User: The target is an ESX-1 secretion-associated protein from Nocardia.

Target sequence: MSLPTQQEIFTNALRHLDLARAALAESRDWLASDWAGVETGLSLPREVGEQRTRVRTAISAAKNEVDDARHALHEALRHYAPPEHGRVLEDPRAEIADDRGTR

Starting minibinder: MEEEEFEEEDEEFDEKFIRKFIKFVKKVAKSIEEALDEVFDFLDNLIKYVLKHKDDPDAEEKVEMLRKHKRRLRSIFEKAAEALESIN

Structure prediction before any mutation:
């Protein structure tokens, strides 16, 4: 492959944003679960609990920013792409509805 | 109608969108970096907490799980940052 096209560059960035989004979701799940081994101390220190809350908030904010960038990349790709020939989906609402489950 | 100006405005839209997109990507990269710093600090404090409770027979496994997660997060976010920086 010689030089990437603009579409390939945007698609690669979208792919890595999807991976980062998944990693953020995994980190959030770790924070939401009470670790059985940590619970053997019967109570987490308060500073750890407060830190957990701050990190959860930061993760949520980062996820929202990633989602906004993903939406912008999708718009850029749509604008660059030639008109569709009806091979995939004719209803753009179906695609959008799948993505906005955070509300 | 005057809708034919769409194509010239599409070229102007592409340039304007690209500038706006680059600004937004830098904002996203900063937000991710901040979240990563918070997650690493939390994971480090959890590791210290688990190590203080050495009577837990699973302590070594828990520390390794936390360290592995931290390494994986670092790798994923470094690659995402590289991909975002390549957009210019």
């Amino acid at each position: 492959m010689s030089l990437p096209t603009q579409q390939e560059i945007f698609t690669n960035a979208l792919r890595h944003l999807d991976l980062a989004r998944a990693a953020l979701a995994e980190s959030r799940d770790w924070l939401a679960s009470d670790w059985a081994g940590v619970e053997t101390g019967l109570s987490l220190p308060r500073e750890v609990g407060e830190q957990r809350t701050r990190v959860r908030t930061a993760i949520s904010a980062a996820k929202n920013e990633v989602d906004d960038a993903r939406h912008a990349l999708h718009e850029a790709l749509r604008h660059y792409a030639p008109p569709e020939h009806g091979r995939v989906l004719e209803d753009p609402r179906a695609e959008i509805a799948d993505d906005r489950g955070t509300r | 109608m005057e809708e034919e100006e769409f194509e010239e405005e599409d070229e102007e839209f592409d340039e304007k969108f690209i500038r706006k997109f680059i600004k937004f990507v830098k904002k996203v990269a900063k937000s991710i970096e901040e979240a990563l710093d918070e997650v690493f600090d939390f994971l480090d404090n959890l590791i210290k907490y688990v190590l203080k409770h050495k009577d837990d027979p699973d302590a070594e496994e828990k520390v390794e799980m936390l360290r592995k997660h931290k390494r994986r997060l670092r790798s994923i976010f470094e690659k995402a940052a590289e991909a975002l920086e390549s957009i210019n």

Advisor: Every structure and outcome here comes from computational prediction rather than from an assay.

User: The first round edits the binder's first helix with Phe13→Met and Val28→Asn. Phe13 rests against target His79, and Val28 against target Glu65 and Val66. Is predicted binding diminished in this variant?

Advisor: No, it is predicted to be enhanced, and the variant becomes the parent sequence for the next edits. Met13 has no lasting contact with the target, and Asn28 keeps only Glu65. Elsewhere, binder Phe21 trades target Leu73 for Ala76, which binder Phe17 releases. Binder Ile22 and Val25 reach target Phe10 and Ala69, while binder Tyr49 loses its hydrogen bond to the backbone of target Ser43. The gain may come from this resettling of the helix, but neither edit can be credited alone.

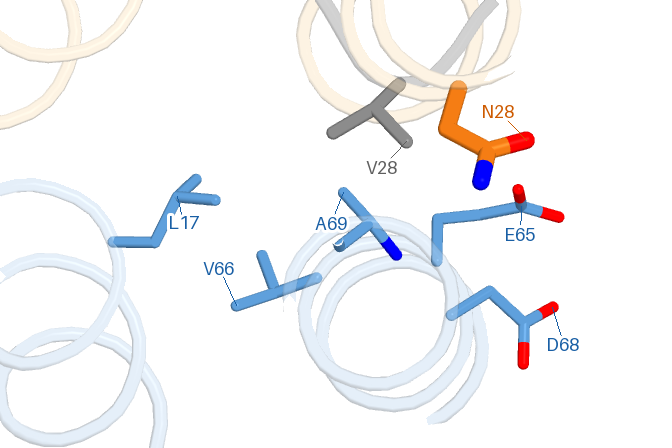
Val28→Asn is shown with the old side chain gray, the new one orange and target residues, including Glu65, Val66 and Ala69, blue. Each close-up shows one of several predicted models, with close polar atoms joined by dashes; the text goes by what most predictions agree on, which may be fewer bonds.

User: Next are Phe6→Leu and Lys54→Met, at binder loop positions that make no regular contact with the target. What is the expected outcome relative to the parent sequence?

Advisor: Binding is likely to be severely impaired, so both edits are dropped. The variant cannot be placed reliably on the target, and the old contacts do not explain why.

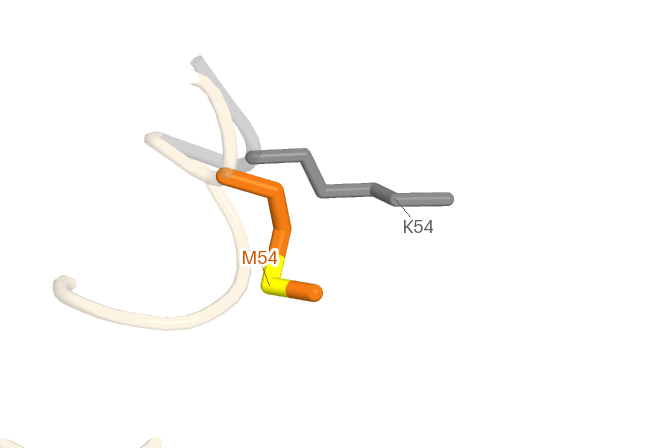
Lys54→Met is shown, with no target residue near enough to draw.

User: Now Lys54→Met is paired with Leu73→Asn. Leu73, in the binder's second helix, lies against target Ala23. Is the binder predicted to bind better?

Advisor: No, far worse, with no dependable bound arrangement, and the parent sequence stays. A polar amide may be a poor substitute for leucine on this nonpolar surface. However, Lys54→Met is common to this loss and the previous one, so Asn73 cannot be singled out.

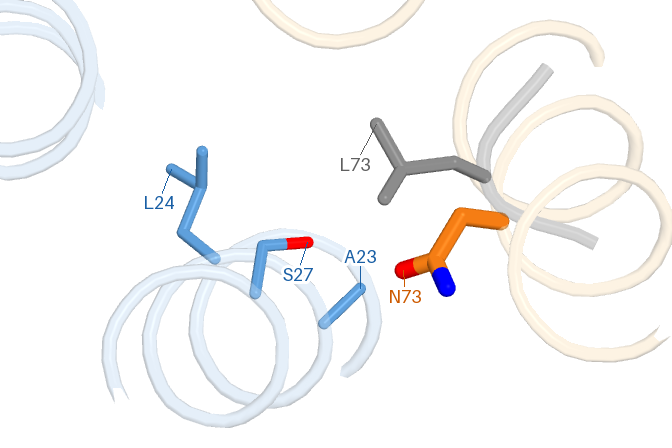
Leu73→Asn is shown beside target Ala23, Leu24 and Ser27.

User: Binder Asp14 grazes target His79, while binder Phe77, in the second helix, covers target Ala20 and Leu24. Do Asp14→Gln and Phe77→Leu improve or worsen binding?

Advisor: They worsen predicted binding and are not kept. The modelled complex is too uncertain to give new contacts. Leucine may fill the hydrophobic patch less fully than the aromatic ring, though removing the charge near His79 could also matter.

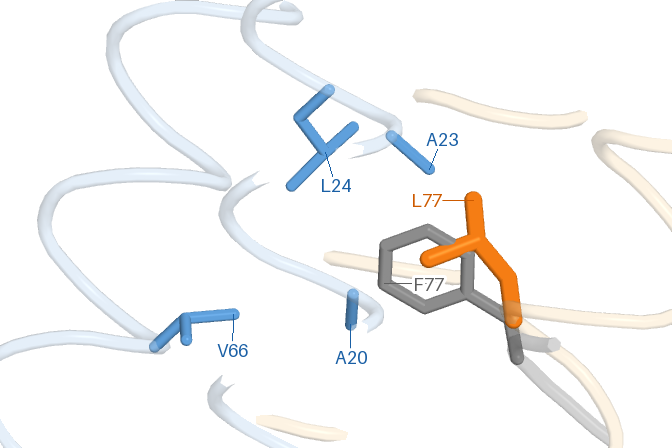
Phe77→Leu is shown with target Ala20, Ala23, Leu24 and Val66.

User: This round makes Phe42→Glu and Tyr49→Leu in the binder's first helix. Phe42 sits among target Leu31, Trp35, Val48, Gln51, Arg52 and Val55, and Tyr49 touches target Pro45. Does the variant lose or gain affinity?

Advisor: It gains a great deal of predicted affinity and becomes the parent sequence. The binder shifts on the target. Glu42 forms a salt bridge with target Arg54, hydrogen-bonds to Gln51, including through the backbone, and lies against Arg54 and Val55. Leu49 meets target Glu47 and Gln51.

Binder Val39, Leu43 and Asn45 gain packing against target Ala58, Val55 and Gln51, respectively, while binder Phe24, Val25 and Asn28 let go of target Asp68, Ala69 and Glu65. A carboxylate suits the positive arginine and the glutamine amide, which may favor the new placement, although the two edits are not separated.

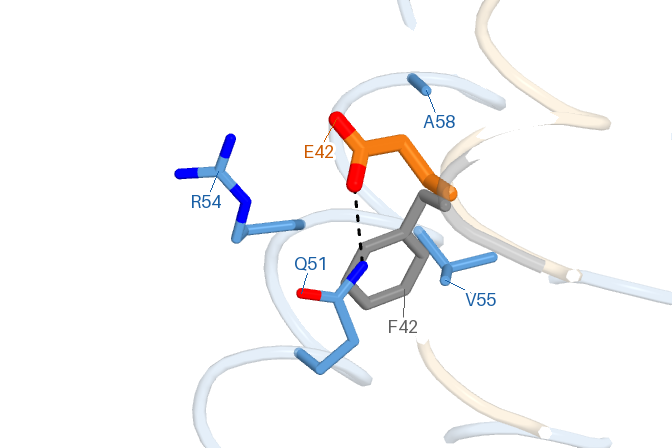
Phe42→Glu is shown with target Gln51, Arg54, Val55 and Ala58, the old binder overlaid on the new pose.

User: Phe6→Leu and Glu8→Asp alter loop residues near the binder's N terminus, neither in sustained contact with the target. Is predicted binding diminished?

Advisor: No, it is predicted to be about the same, and the parent sequence stands. Neither new residue engages the target, though binder Asp14 loses a hydrogen bond to target His79. Tolerance of Leu6 points toward Lys54→Met as the problem in the second round, with the caveat that the parent sequence has since changed.

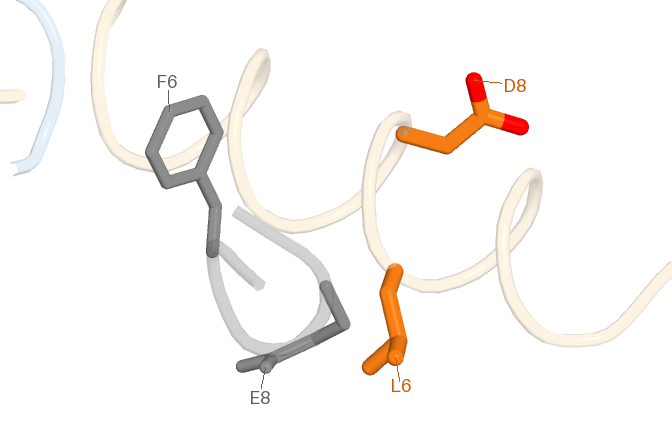
Phe6→Leu and Glu8→Asp are shown with the old binder overlaid on the new pose and no target residue within drawing range.

User: Binder Asn45 lies against target Gln51, and binder Ser86, at the end of the second helix, brushes target Ile9. What outcome is expected from Asn45→Glu with Ser86→Leu?

Advisor: Binding is likely comparable, and neither edit is adopted. Glu45 still meets Gln51, and Leu86 only skims Ile9, so the added hydrophobic surface probably remains largely unburied.

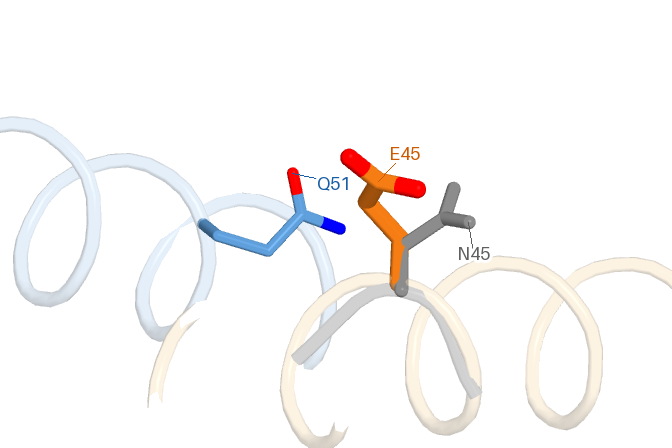
Asn45→Glu is shown next to target Gln51.

User: Is the binder predicted to bind better with Glu2→Leu and Phe6→Leu? Both positions lie in its N-terminal loop, without a settled target partner.

Advisor: No, about the same, so the parent sequence is unchanged. Neither leucine finds a partner, and a hydrophobic side chain presumably offers little without a surface to cover.

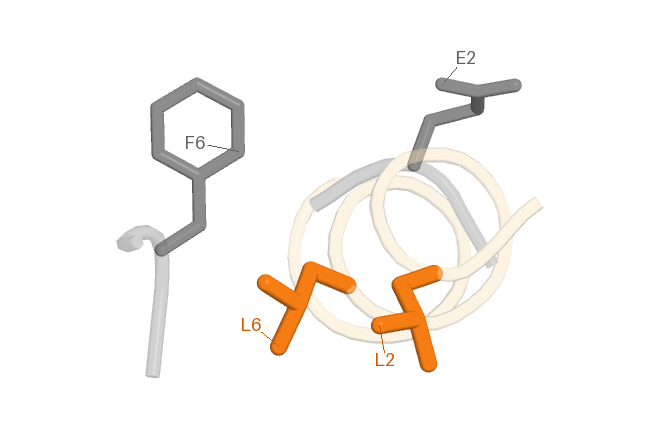
Glu2→Leu and Phe6→Leu are shown with the old binder superimposed on the new pose and no target residue close enough to include.

User: The next round combines Glu8→Asp in that loop with Ile76→Leu in the second helix, where Ile76 contacts target Leu19 and Ala20. Does this improve or worsen binding?

Advisor: Neither; the prediction looks neutral, and the edits are set aside. Leu76 keeps the same partners, Asp8 stays unengaged, and binder Asn28 picks up target Asp68. This nonpolar patch seems to accept either branching pattern in a side chain of the same size.

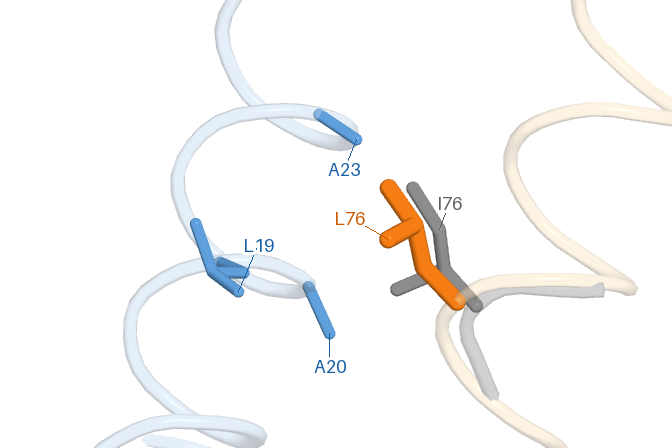
Ile76→Leu is shown with target Leu19, Ala20 and Ala23.

User: Glu8→Asp now accompanies Leu43→Ile. Binder Leu43, in the first helix, leans on target Val55. Is affinity lost or gained?

Advisor: Neither gain nor loss is predicted, so the parent sequence remains. Asp8 again has no partner, and Ile43 meets Val55 only lightly, suggesting that snug packing here is not essential.

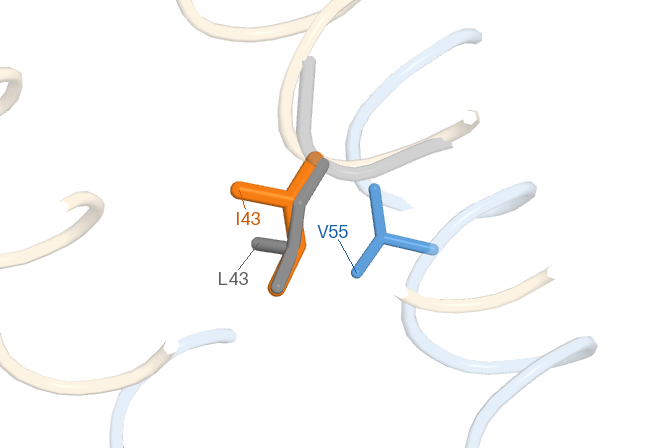
Leu43→Ile is shown beside target Val55.

User: Binder Ser31, midway along the first helix, touches target Glu65, and binder Ser86 just reaches target Ile9. Is predicted binding diminished by Ser31→Gly with Ser86→Leu?

Advisor: No, it is computed to be much the same, and the edits are not carried forward. Gly31 and Leu86 make only glancing contact with those partners, while binder Asn28 and His53 gain packing against target Asp68 and Glu47. The serine side chain may contribute little, or the new contacts may offset its loss.

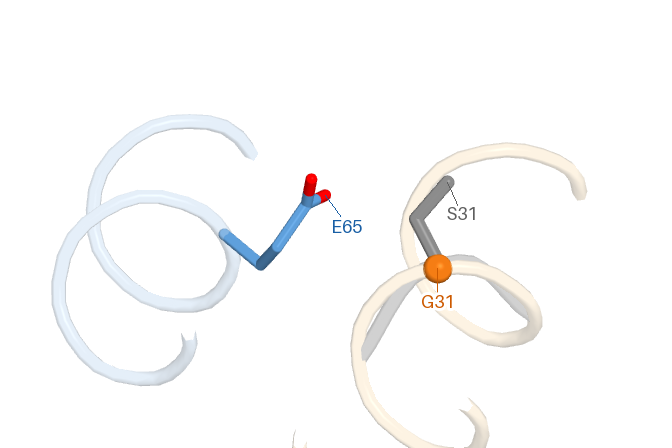
Ser31→Gly is shown near target Glu65.

User: What is the expected outcome of Glu8→Asp with Phe24→Glu? Binder Glu8 has no fixed partner, and Phe24, in the first helix, rests on target Ala72.

Advisor: Binding is likely comparable to that of the parent sequence, which is retained. Asp8 remains free, and Glu24 still touches Ala72. Glutamate's methylene groups may be enough to cover so small a side chain.

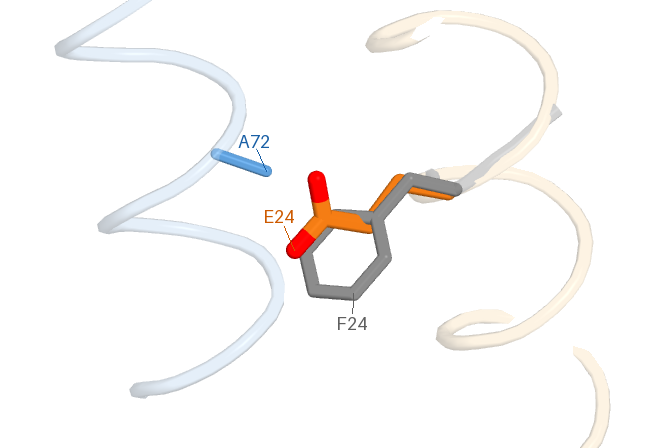
Phe24→Glu is shown against target Ala72.

User: Ser31→Gly and Ile76→Leu now come together, the serine touching target Glu65 and the isoleucine target Leu19 and Ala20. Is binding predicted to be better?

Advisor: No, about the same, and neither is kept. Gly31 skims Glu65, and Leu76 preserves the nonpolar contacts, consistent with their tolerance in earlier pairings.

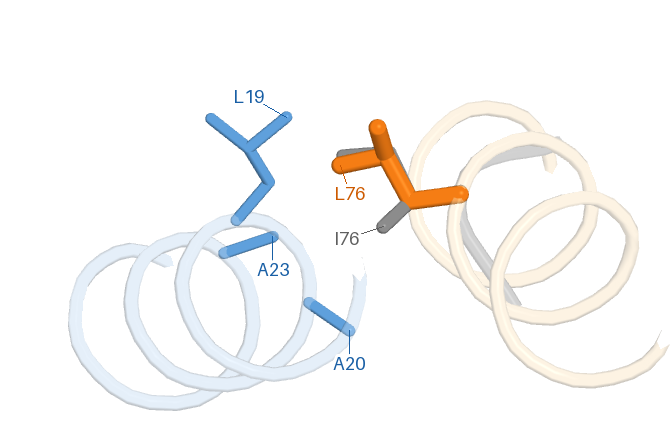
Ile76→Leu is shown alongside target Leu19, Ala20 and Ala23.

User: Does Glu8→Asp, in the binder's unengaged loop, improve or worsen binding when joined by Asn45→Glu, where the asparagine contacts target Gln51?

Advisor: Neither; the pair is predicted to be neutral, leaving the parent sequence in place. Asp8 gains no contact, Glu45 stays against Gln51, and binder Phe21 loses touch with target Ala72. The new charge at position 45 forms no salt bridge, which may be why it adds nothing.

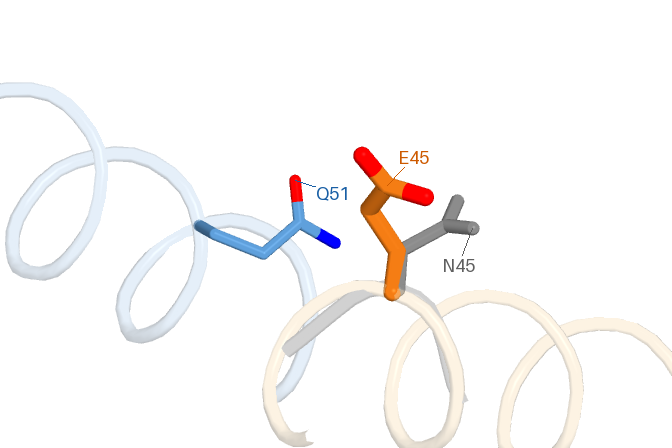
Asn45→Glu is shown with target Gln51.

User: Next are Glu38→Lys and Leu46→Val in the binder's first helix. Glu38 brushes target Ala58, and Leu46 contacts target Trp35, Gln51, Arg52 and Val55. Does the variant lose or gain affinity?

Advisor: It loses predicted affinity and is discarded. Lys38 still only brushes Ala58, while Val46 keeps Gln51 and Val55 but no longer reaches Trp35 or Arg52. Leu46 covers much of the surface that binder Phe42 occupies before the shift, and valine is probably too short for it. Reversing the charge at position 38, a helical turn from Glu42 and its salt bridge, could contribute too.

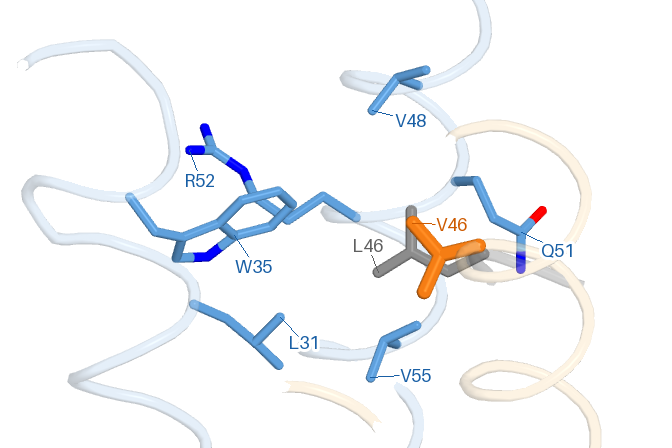
Leu46→Val is shown among target Leu31, Trp35, Val48, Gln51, Arg52 and Val55.

User: Binder Phe24 touches target Ala72, and binder Asn45 touches target Gln51. Is predicted binding diminished with Phe24→Trp and Asn45→Asp?

Advisor: No, it is modelled as essentially unchanged, and the parent sequence stays. Trp24 spans target His71 and Ala72, Asp45 retains Gln51, and binder Phe21 loses Ala72. Since both glutamate and tryptophan are tolerated, position 24 probably lies at a permissive edge of the interface.

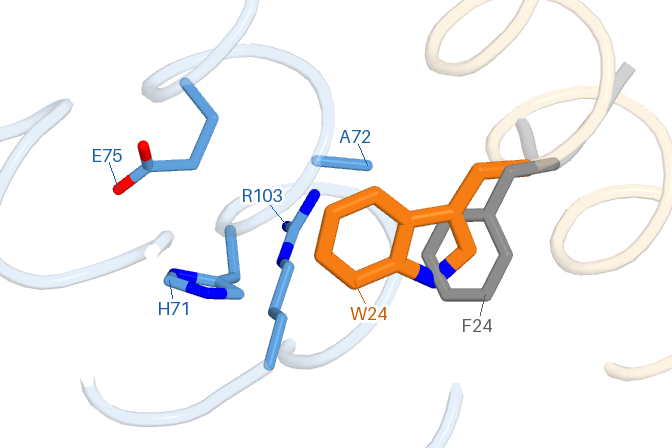
Phe24→Trp is shown with target His71, Ala72, Glu75 and Arg103.

User: In the binder's first helix, Ile18 meets target His79 and Tyr80, and Phe21 meets target Phe10, Ala72, Leu73 and Ala76. What is expected from Ile18→Leu with Phe21→Val?

Advisor: Binding is likely comparable, so neither edit is adopted. Leu18 keeps only Tyr80 and Val21 only Ala76, while binder Phe24 gains target Asp68. The contacts do not explain why losing this much packing costs so little.

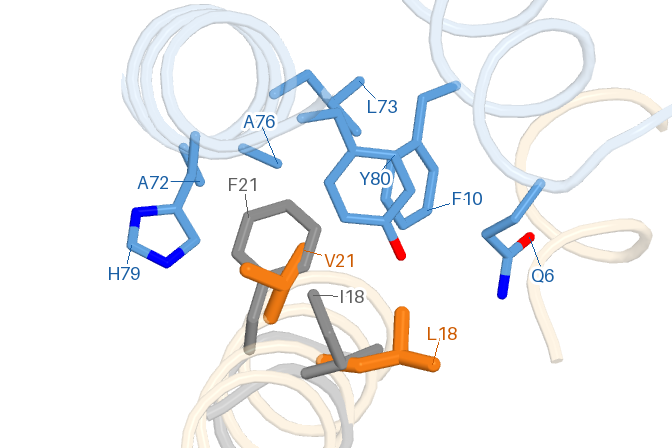
Ile18→Leu and Phe21→Val are shown with target residues including Phe10, Ala72, Leu73, Ala76, His79 and Tyr80.

User: Which design is best overall, and what does this target want from a binder?

Advisor: The best design carries Phe13→Met, Val28→Asn, Phe42→Glu and Tyr49→Leu. It is predicted to bind far better than the start, with a confidently modelled interface.

Final sequence: MEEEEFEEEDEEMDEKFIRKFIKFVKKNAKSIEEALDEVFDELDNLIKLVLKHKDDPDAEEKVEMLRKHKRRLRSIFEKAAEALESIN

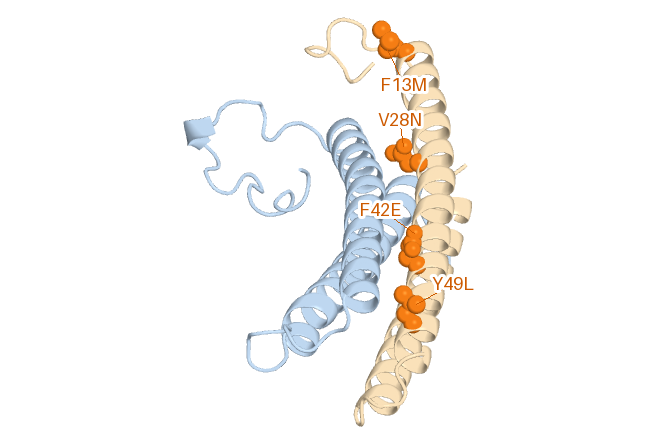
The whole final complex is shown with the target pale blue, the binder pale orange and the side chains that differ from the start as orange spheres.

The predictions favor two binder helices laying nonpolar side chains along the target's alanine-rich helices, with polar partners for nearby charges. On the first helix, they favor an acidic residue at 42, facing target Arg54 and Gln51, together with leucine at 49. Position 46 appears to need a hydrophobic side chain long enough to reach target Trp35, and binder Lys52 adds a salt bridge to target Glu47.

On the second helix, the predictions favor keeping bulky, nonpolar Leu73 and Phe77 over target Ala20, Ala23 and Leu24, with either isoleucine or leucine at 76. Binder His69 hydrogen-bonds to target Ser27, and binder Arg72 pairs with target Glu26, though no edit tests these.

The binder's N-terminal loop and positions 18, 21, 24, 31, 43, 45 and 86 accept the substitutions tried on this design without predicted benefit. The changes to avoid, each implicated only as part of a pair, are shortening Leu46 alongside a positive charge at 38, shrinking Phe77 alongside neutralizing Asp14, making position 73 polar, and replacing loop residue Lys54 with methionine.